Side-chain replacements in a minibinder against the DNA mismatch repair protein MutS

Target, MutS from Verrucomicrobiaceae (possibly a single domain): MDDEEPVEILIRDEIDLHTFRPNEIGELLPEYFHACREKGILAVRVIHGKGTGTLREGVVRLLDKLPEVESYQAAGAGSGGWGATWVYLAPL

Starting binder, 93 residues: QSREERRRRRYKRFFERALRAFEEEGFSPKELRKARRIMEKLLDAPEEEMYEIVRKYSSGASVKFKLYMSQFLQQFMELIEEEEEEEEAEEAQ

A model of the two together, with the target as the first chain:
């Protein structure tokens, strides 16, 4: 319990895409997924926002192409994450 | 010690732990200095500006650096929320 700190603090099961420009996401998400798989994190939440759906559609198109992605689904109302997608990754 | 001094010390301790994690991931000394500089800009910035600060000052950095800086910011914002909740609880006493 006391030792969960430094390494796990940097790579977590959630990424907020607001720190990136849309044209950076194609390189970023594969790198993030690889980092998660290296740490055994295989269920991650990708936060893209509700907006007009343009960013969400771009993310979904990317997920359809990535072989490491086993499945994905929109976050439900109970998670408070209508602007997010759950992504399930194949292990390394 | 004032609340502000306690808060700043808590944030700086978090920054040092994050920088150690950056170093363990193999970022260079130059990259560590860039990360520290960004973290220092966040210390006095309003929350609504923090995403733009990270984006602006990470421009031109590697994808890996941007990823780790983004993960850091998400966790820093959680720490800020925890601190605000603790301060509100103290004021309610």
């Amino acid at each position: 319990m006391d030792d969960e700190e430094p390494v796990e603090i940097l790579i977590r099961d959630e990424i907020d895409l607001h720190t990136f420009r849309p044209n950076e996401i194609g390189e970023l998400l594969p790198e993030y997924f690889h980092a998660c798989r290296e740490k055994g994190i295989l269920a991650v939440r990708v936060i893209h926002g509700k907006g007009t759906g343009t960013l969400r559609e771009g993310v979904v198109r990317l997920l359809d192409k990535l072989p490491e992605v086993e499945s994905y689904q929109a976050a439900g109302a109970g998670s408070g994450g209508w602007g997010a997608t759950w992504v399930y990754l194949a292990p390394l | 010690q004032s609340r502000e001094e306690r808060r700043r010390r808590r944030y700086k301790r978090f920054f040092e732990r994050a920088l150690r994690a950056f170093e363990e991931e193999g970022f260079s000394p130059k990259e560590l200095r860039k990360a520290r500089r960004i973290m220092e800009k966040l210390l006095d910035a309003p929350e609504e500006e923090m995403y733009e600060i990270v984006r602006k000052y990470s421009s031109g950095a590697s994808v890996k650096f941007k990823l780790y800086m983004s993960q850091f910011l998400q966790q820093f914002m959680e720490l800020i929320e925890e601190e605000e909740e603790e301060e509100e609880a103290e004021e309610a006493q």

The site combined a stretch of the target with accessible backbone, from Ile9 to Asp16, with nonpolar and aromatic side chains, including Leu10, Ile11, Phe20, Leu28 and Tyr32. Charged target residues such as Arg12, Glu27, Glu31 and Lys39 lay among them. The starting binder met this surface mainly through helix 4, while helix 1 reached the target's Glu5, Ile9, Leu10 and Lys39, and helix 3 touched its Thr19. All structures were predicted, and every binding outcome was computed from them rather than measured. Each candidate carried one binder replacement and was compared with the running best.

(1) Q74I, in helix 4, made the modelled interaction weaker. The binder's Gln74 had hydrogen-bonded to the backbone of target Glu14 and Asp16 while resting against Ile15 and Asp16. Isoleucine still touched Glu14 and Asp16, but its side chain cannot form hydrogen bonds, which probably accounted for the decline. The starting design remained the running best.

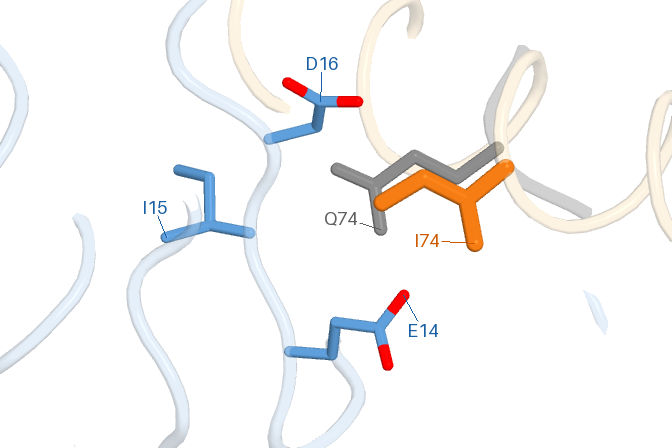
Q74I is shown with the old side chain in gray, the new one in orange, and target Glu14, Ile15 and Asp16 in blue. The close-ups each come from a single predicted structure, whose polar contacts are dashed; the description keeps to bonds found in a majority of the models.

(2) With S70N, also in helix 4, the modelled interaction stayed about the same. Like serine, asparagine hydrogen-bonded to target Thr19 and lay against Phe20, and it added a bond to the backbone of Asp16. The extra bond brought no evident benefit, and the replacement was not kept.

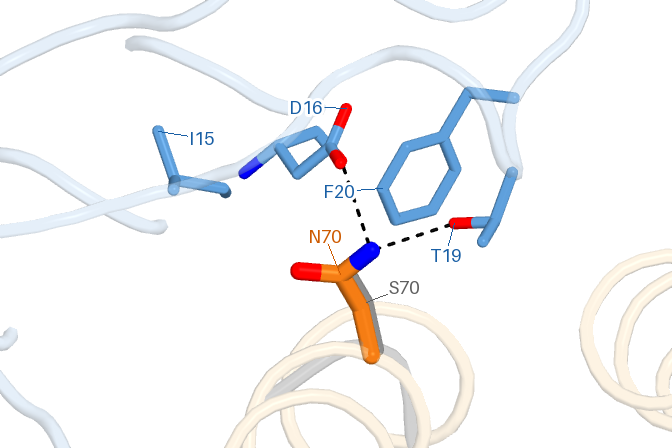
S70N is shown beside target Ile15, Asp16, Thr19 and Phe20.

(3) L67V strengthened the modelled interaction. Leu67, in binder helix 4, had sat against Glu31 and Tyr32 on a target helix, and valine kept both contacts while also meeting Leu28. Elsewhere, binder Arg55 gained contact with target Arg21, and binder Gln71 lost contact with target Ile11. The shorter nonpolar side chain may have let the helices fit together more comfortably. This candidate became the running best.

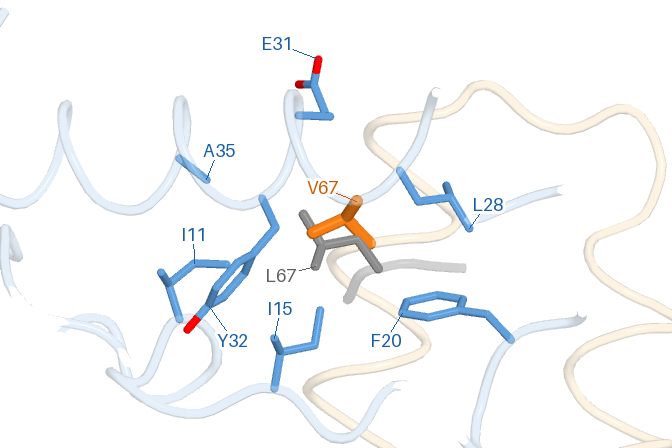
L67V appears among target residues including Leu28, Glu31 and Tyr32.

(4) S70N, now made alongside Val67, left the modelled interaction essentially unchanged. Asparagine stayed against target Phe20 but lacked serine's hydrogen bond to Thr19. Binder Arg55 gained a bond to the backbone of that same threonine, possibly offsetting the loss. Ser70 was retained.

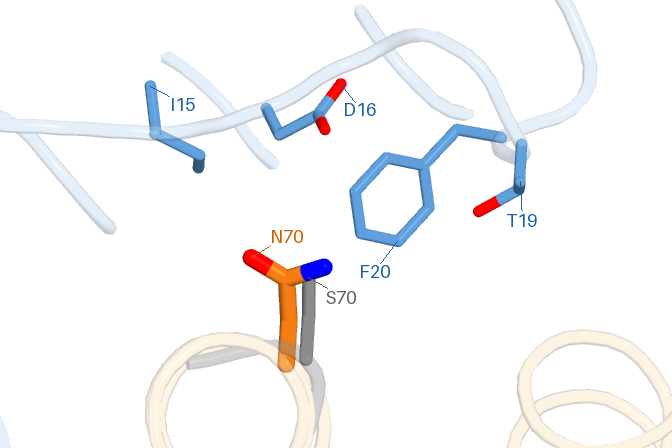
S70N in the Val67 binder is drawn with target Ile15, Asp16, Thr19 and Phe20.

(5) The modelled interaction became much weaker with V67E. Binder Val67 had nestled against target Leu28, Glu31 and Tyr32, whereas the glutamate candidate could not be placed reliably on the target, so its contacts were unknown. A negative charge was probably costly beside nonpolar groups and the acidic Glu31, where both leucine and valine had been accommodated. Val67 stayed.

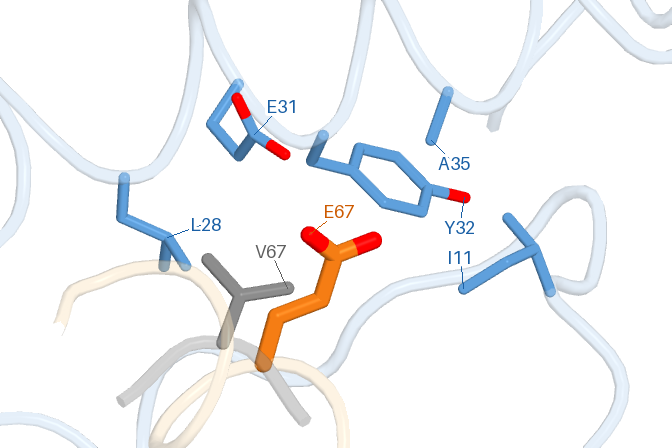
V67E is shown with target Ile11, Leu28, Glu31, Tyr32 and Ala35.

(6) Q71L, in helix 4, greatly weakened the modelled interaction. Binder Gln71 had hydrogen-bonded to the backbone of target Arg12 and Glu14 and touched Tyr32. Leucine made nonpolar contact with Ile11, Ile15 and Tyr32 but gave up those bonds, and binder Gln74 also lost its bond to target Glu14. Added packing apparently could not make up for the polar anchoring, and the candidate was dropped.

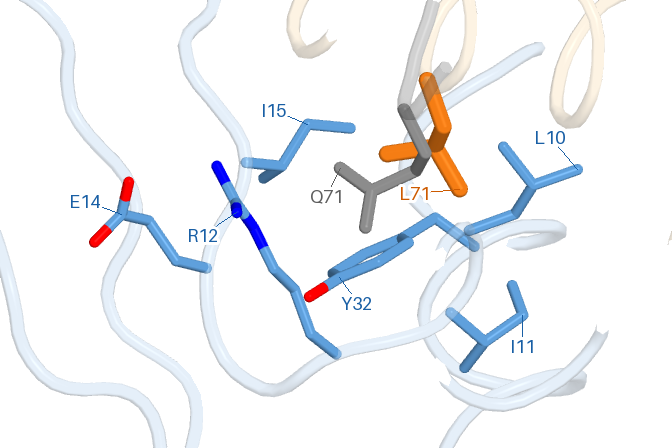
Q71L is drawn with target residues including Ile11, Arg12, Glu14, Ile15 and Tyr32.

(7) Q71Y made the modelled interaction much weaker. No dependable bound arrangement emerged, so tyrosine's contacts could not be assigned. Although tyrosine can hydrogen-bond, its bulky ring and hydroxyl were unlikely to reproduce the glutamine amide's fit to the backbone of target Arg12 and Glu14. The running best was unchanged.

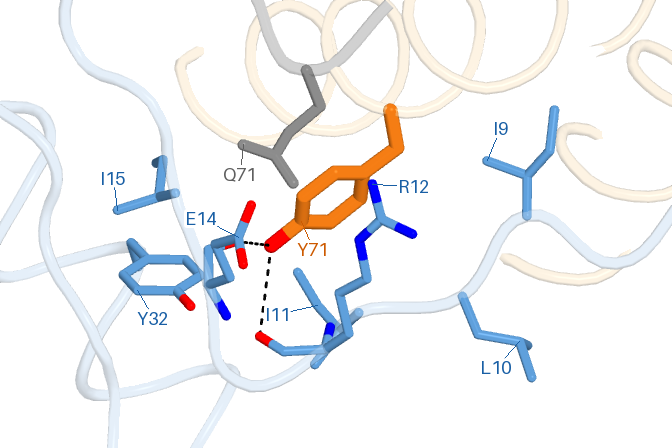
Q71Y appears with target residues including Leu10, Arg12, Glu14 and Tyr32.

(8) With Q71G, the modelled interaction was far weaker. Glycine only grazed target Leu10, and the bonds to Arg12 and Glu14 disappeared. Binder Gln74 also lost contact with target Ile15, and binder Gln75 lost its bond to the backbone of target Leu10. Since nonpolar, aromatic and minimal residues all fared badly, the common cause was probably the missing amide. Gln71 was kept.

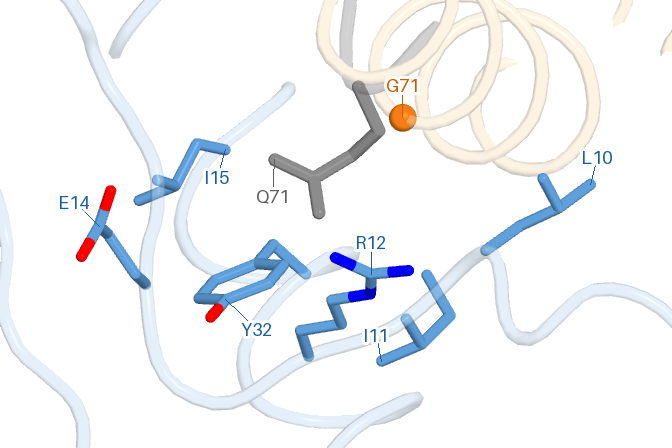
Q71G is shown near target residues including Leu10, Arg12, Glu14 and Ile15.

(9) E25H, in helix 1, weakened the modelled interaction. Binder Glu25 had formed a salt bridge with target Lys39, despite lying near the similarly charged Glu38. Histidine, which is mostly neutral, made only glancing contact with the lysine. The salt bridge seemed to be worth more than any relief from repulsion, and Glu25 remained.

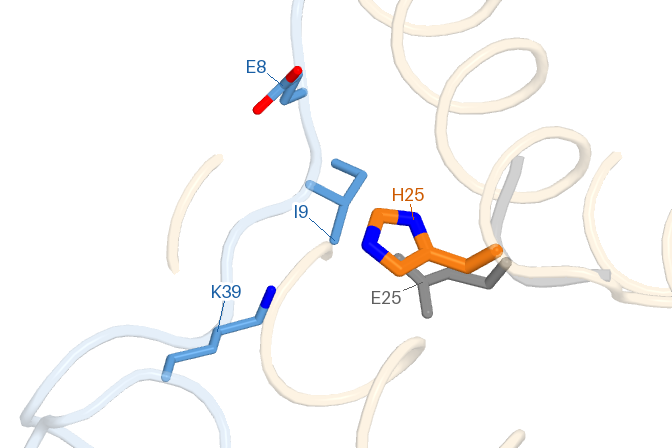
E25H is drawn beside target Glu8, Ile9 and Lys39.

(10) E24F made no appreciable difference to the modelled interaction. Neither glutamate nor phenylalanine at this position in binder helix 1 held a consistent contact with the target. The large nonpolar ring apparently found no surface to cover, and it was not carried forward.

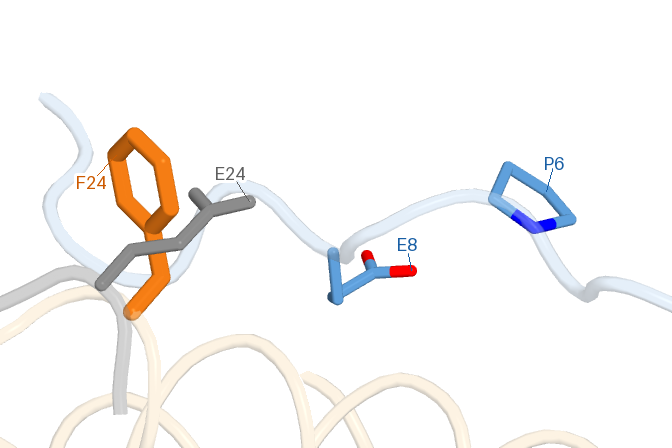
E24F is shown with target Pro6 and Glu8.

(11) The modelled interaction held roughly level with E52S, in helix 3. Neither side chain engaged the target consistently. Nearby, binder Arg55 traded its contact with target Arg21 for contacts with Thr19 and Phe20 and a hydrogen bond to the backbone of His18. This rearrangement gave no clear advantage, and Glu52 stayed in the binder.

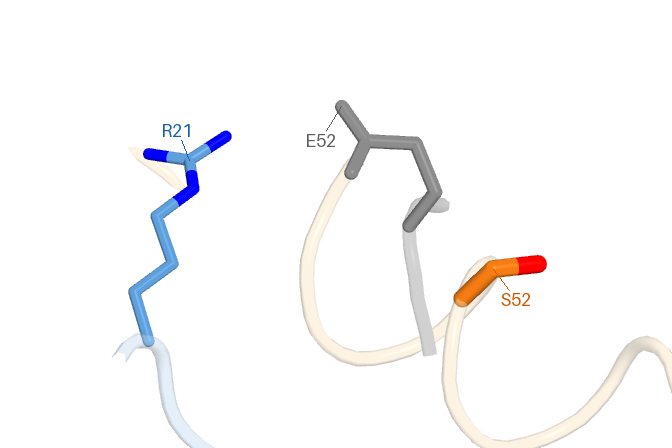
E52S appears with target Arg21.

(12) F22Y, in helix 1, gave a weaker modelled interaction. Binder Phe22 had rested on target Leu10, whereas tyrosine lost that contact and merely brushed Ile9. The two side chains differ only by a hydroxyl, which may have been too polar or too bulky for the ring's original seat. The candidate was set aside.

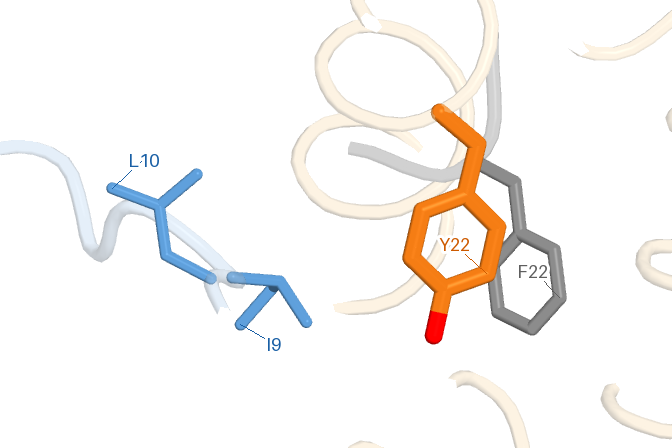
F22Y is drawn next to target Ile9 and Leu10.

(13) Y68I, in helix 4, weakened the modelled interaction sharply. Binder Tyr68 had covered target Leu10 and Ile11, but isoleucine reached only Ile11. The salt bridge from binder Glu25 to target Lys39 also disappeared, and new contacts made by binder Tyr51 and Lys66 did not compensate. The broad ring may have both shielded the nonpolar patch and helped orient the binder. Tyr68 was retained.

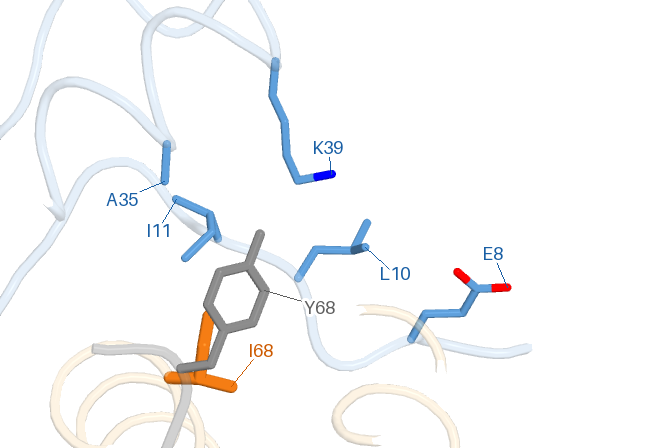
Y68I is shown among target residues including Leu10, Ile11 and Lys39.

(14) After Y51F, in helix 3, the modelled interaction was about as strong as before. Phenylalanine lay against target Thr19 just as tyrosine had, suggesting that the hydroxyl contributed little in this design. The running best kept Tyr51.

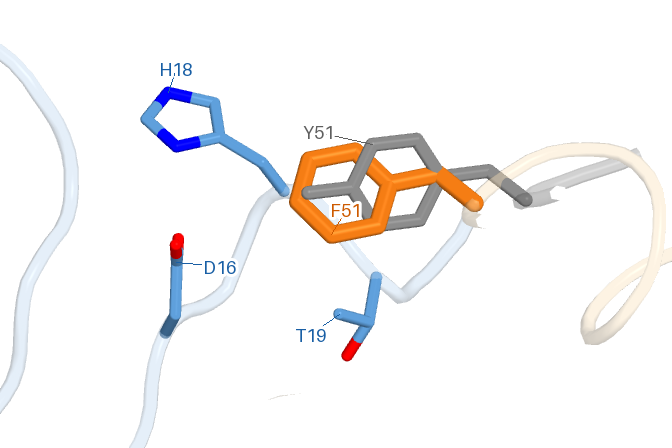
Y51F appears beside target Asp16, His18 and Thr19.

(15) F14L, in helix 1, left the modelled interaction much as it was. Binder Phe14 had touched target Ile9 in the starting design but had no lasting contact in the running best. Leucine only skimmed target Glu8, while binder Gln71 regained contact with target Ile11. The position seemed peripheral, and the replacement was not adopted.

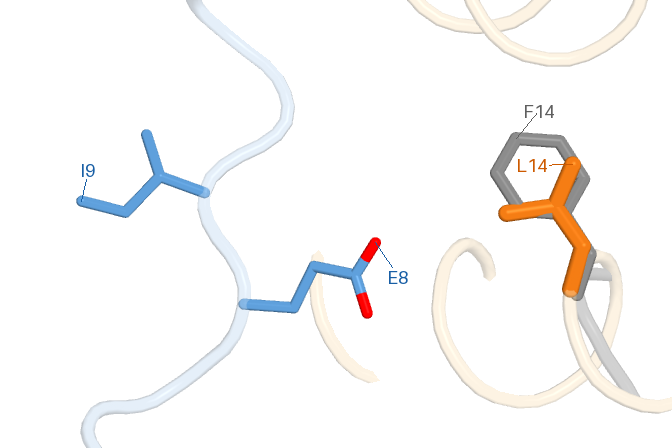
F14L is drawn with target Glu8 and Ile9.

(16) With V63K, in helix 4, the modelled interaction grew stronger. Lysine lay against target Glu27, Leu28 and Glu31, as valine had. Its hydrocarbon stem could preserve the packing while its positive charge plausibly suited the two glutamates, although no salt bridge appeared. Helix 3 may also have contributed: binder Tyr51 gained contact with target His18, and binder Arg55 bonded to that histidine's backbone and touched target Thr19. This candidate, carrying V63K/L67V, became the running best.

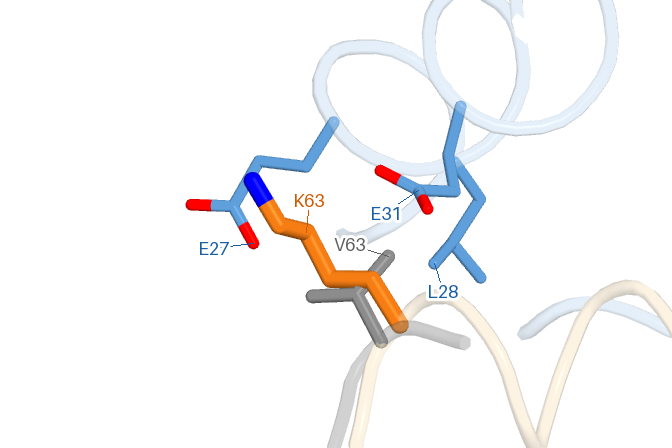
V63K is shown beside target Glu27, Leu28 and Glu31.

(17) E24R, in helix 1, produced no clear change in the modelled interaction. Binder Glu24 now touched target Val7, and arginine did the same. Binder Arg20 gained a hydrogen bond to the backbone of target Pro6, while binder Arg17 lost its packing against target Glu5. As with phenylalanine earlier, the position appeared indifferent to side-chain chemistry, and the replacement was not kept.

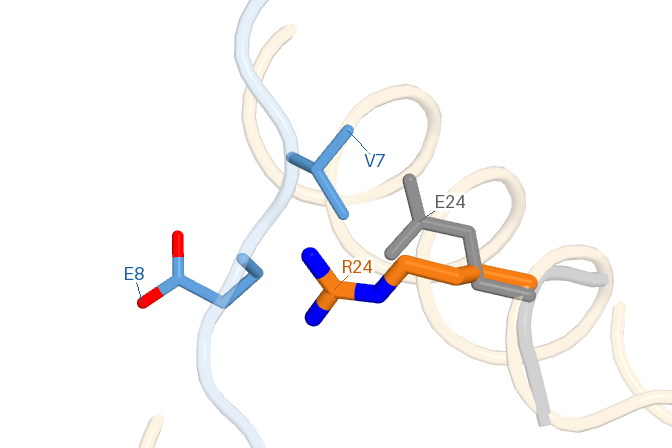
E24R appears with target Val7 and Glu8.

The best design overall was candidate 16, V63K/L67V. Its modelled interaction was much stronger than that of the starting binder, and its interface was predicted with confidence.

Final binder: QSREERRRRRYKRFFERALRAFEEEGFSPKELRKARRIMEKLLDAPEEEMYEIVRKYSSGASKKFKVYMSQFLQQFMELIEEEEEEEEAEEAQ

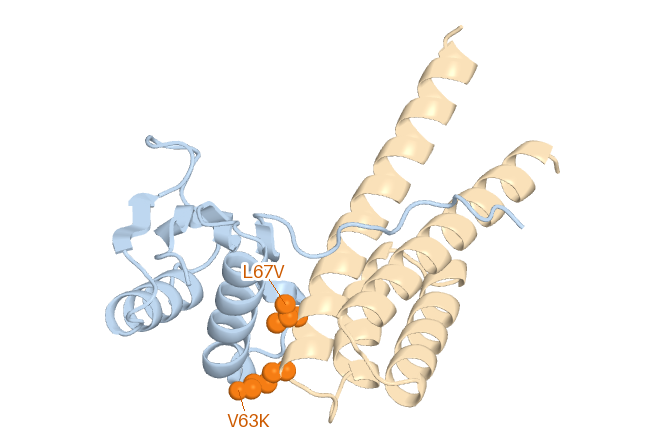
The whole final complex is shown with the target in pale blue, the binder in pale orange, and the V63K/L67V side chains as orange spheres.

Taken together, the predictions favored a binder whose helix 4 joined hydrogen bonding to the target's backbone with well-fitted nonpolar contact. Glutamine was preferred at binder position 71, facing the backbone of target Arg12 and Glu14, and at position 74, facing that of Glu14 and Asp16. Binder Tyr68 and Phe22 supplied the favored rings over target Leu10, with Tyr68 also covering Ile11. Against the target helix bearing Glu27, Leu28, Glu31 and Tyr32, the predictions favored a compact nonpolar valine at binder position 67 and a long, positively charged lysine at 63. They also favored an acidic side chain at binder position 25, opposite target Lys39.

Binder positions 14, 24, 51, 52 and 70 tolerated the replacements tried but gained nothing evident from them. The predictions argued most strongly against removing the amide at 71, placing a negative charge at 67 or exchanging the ring at 68 for a smaller branched side chain. They also disfavored a nonpolar residue at 74, an added hydroxyl at 22 and loss of the salt bridge at 25.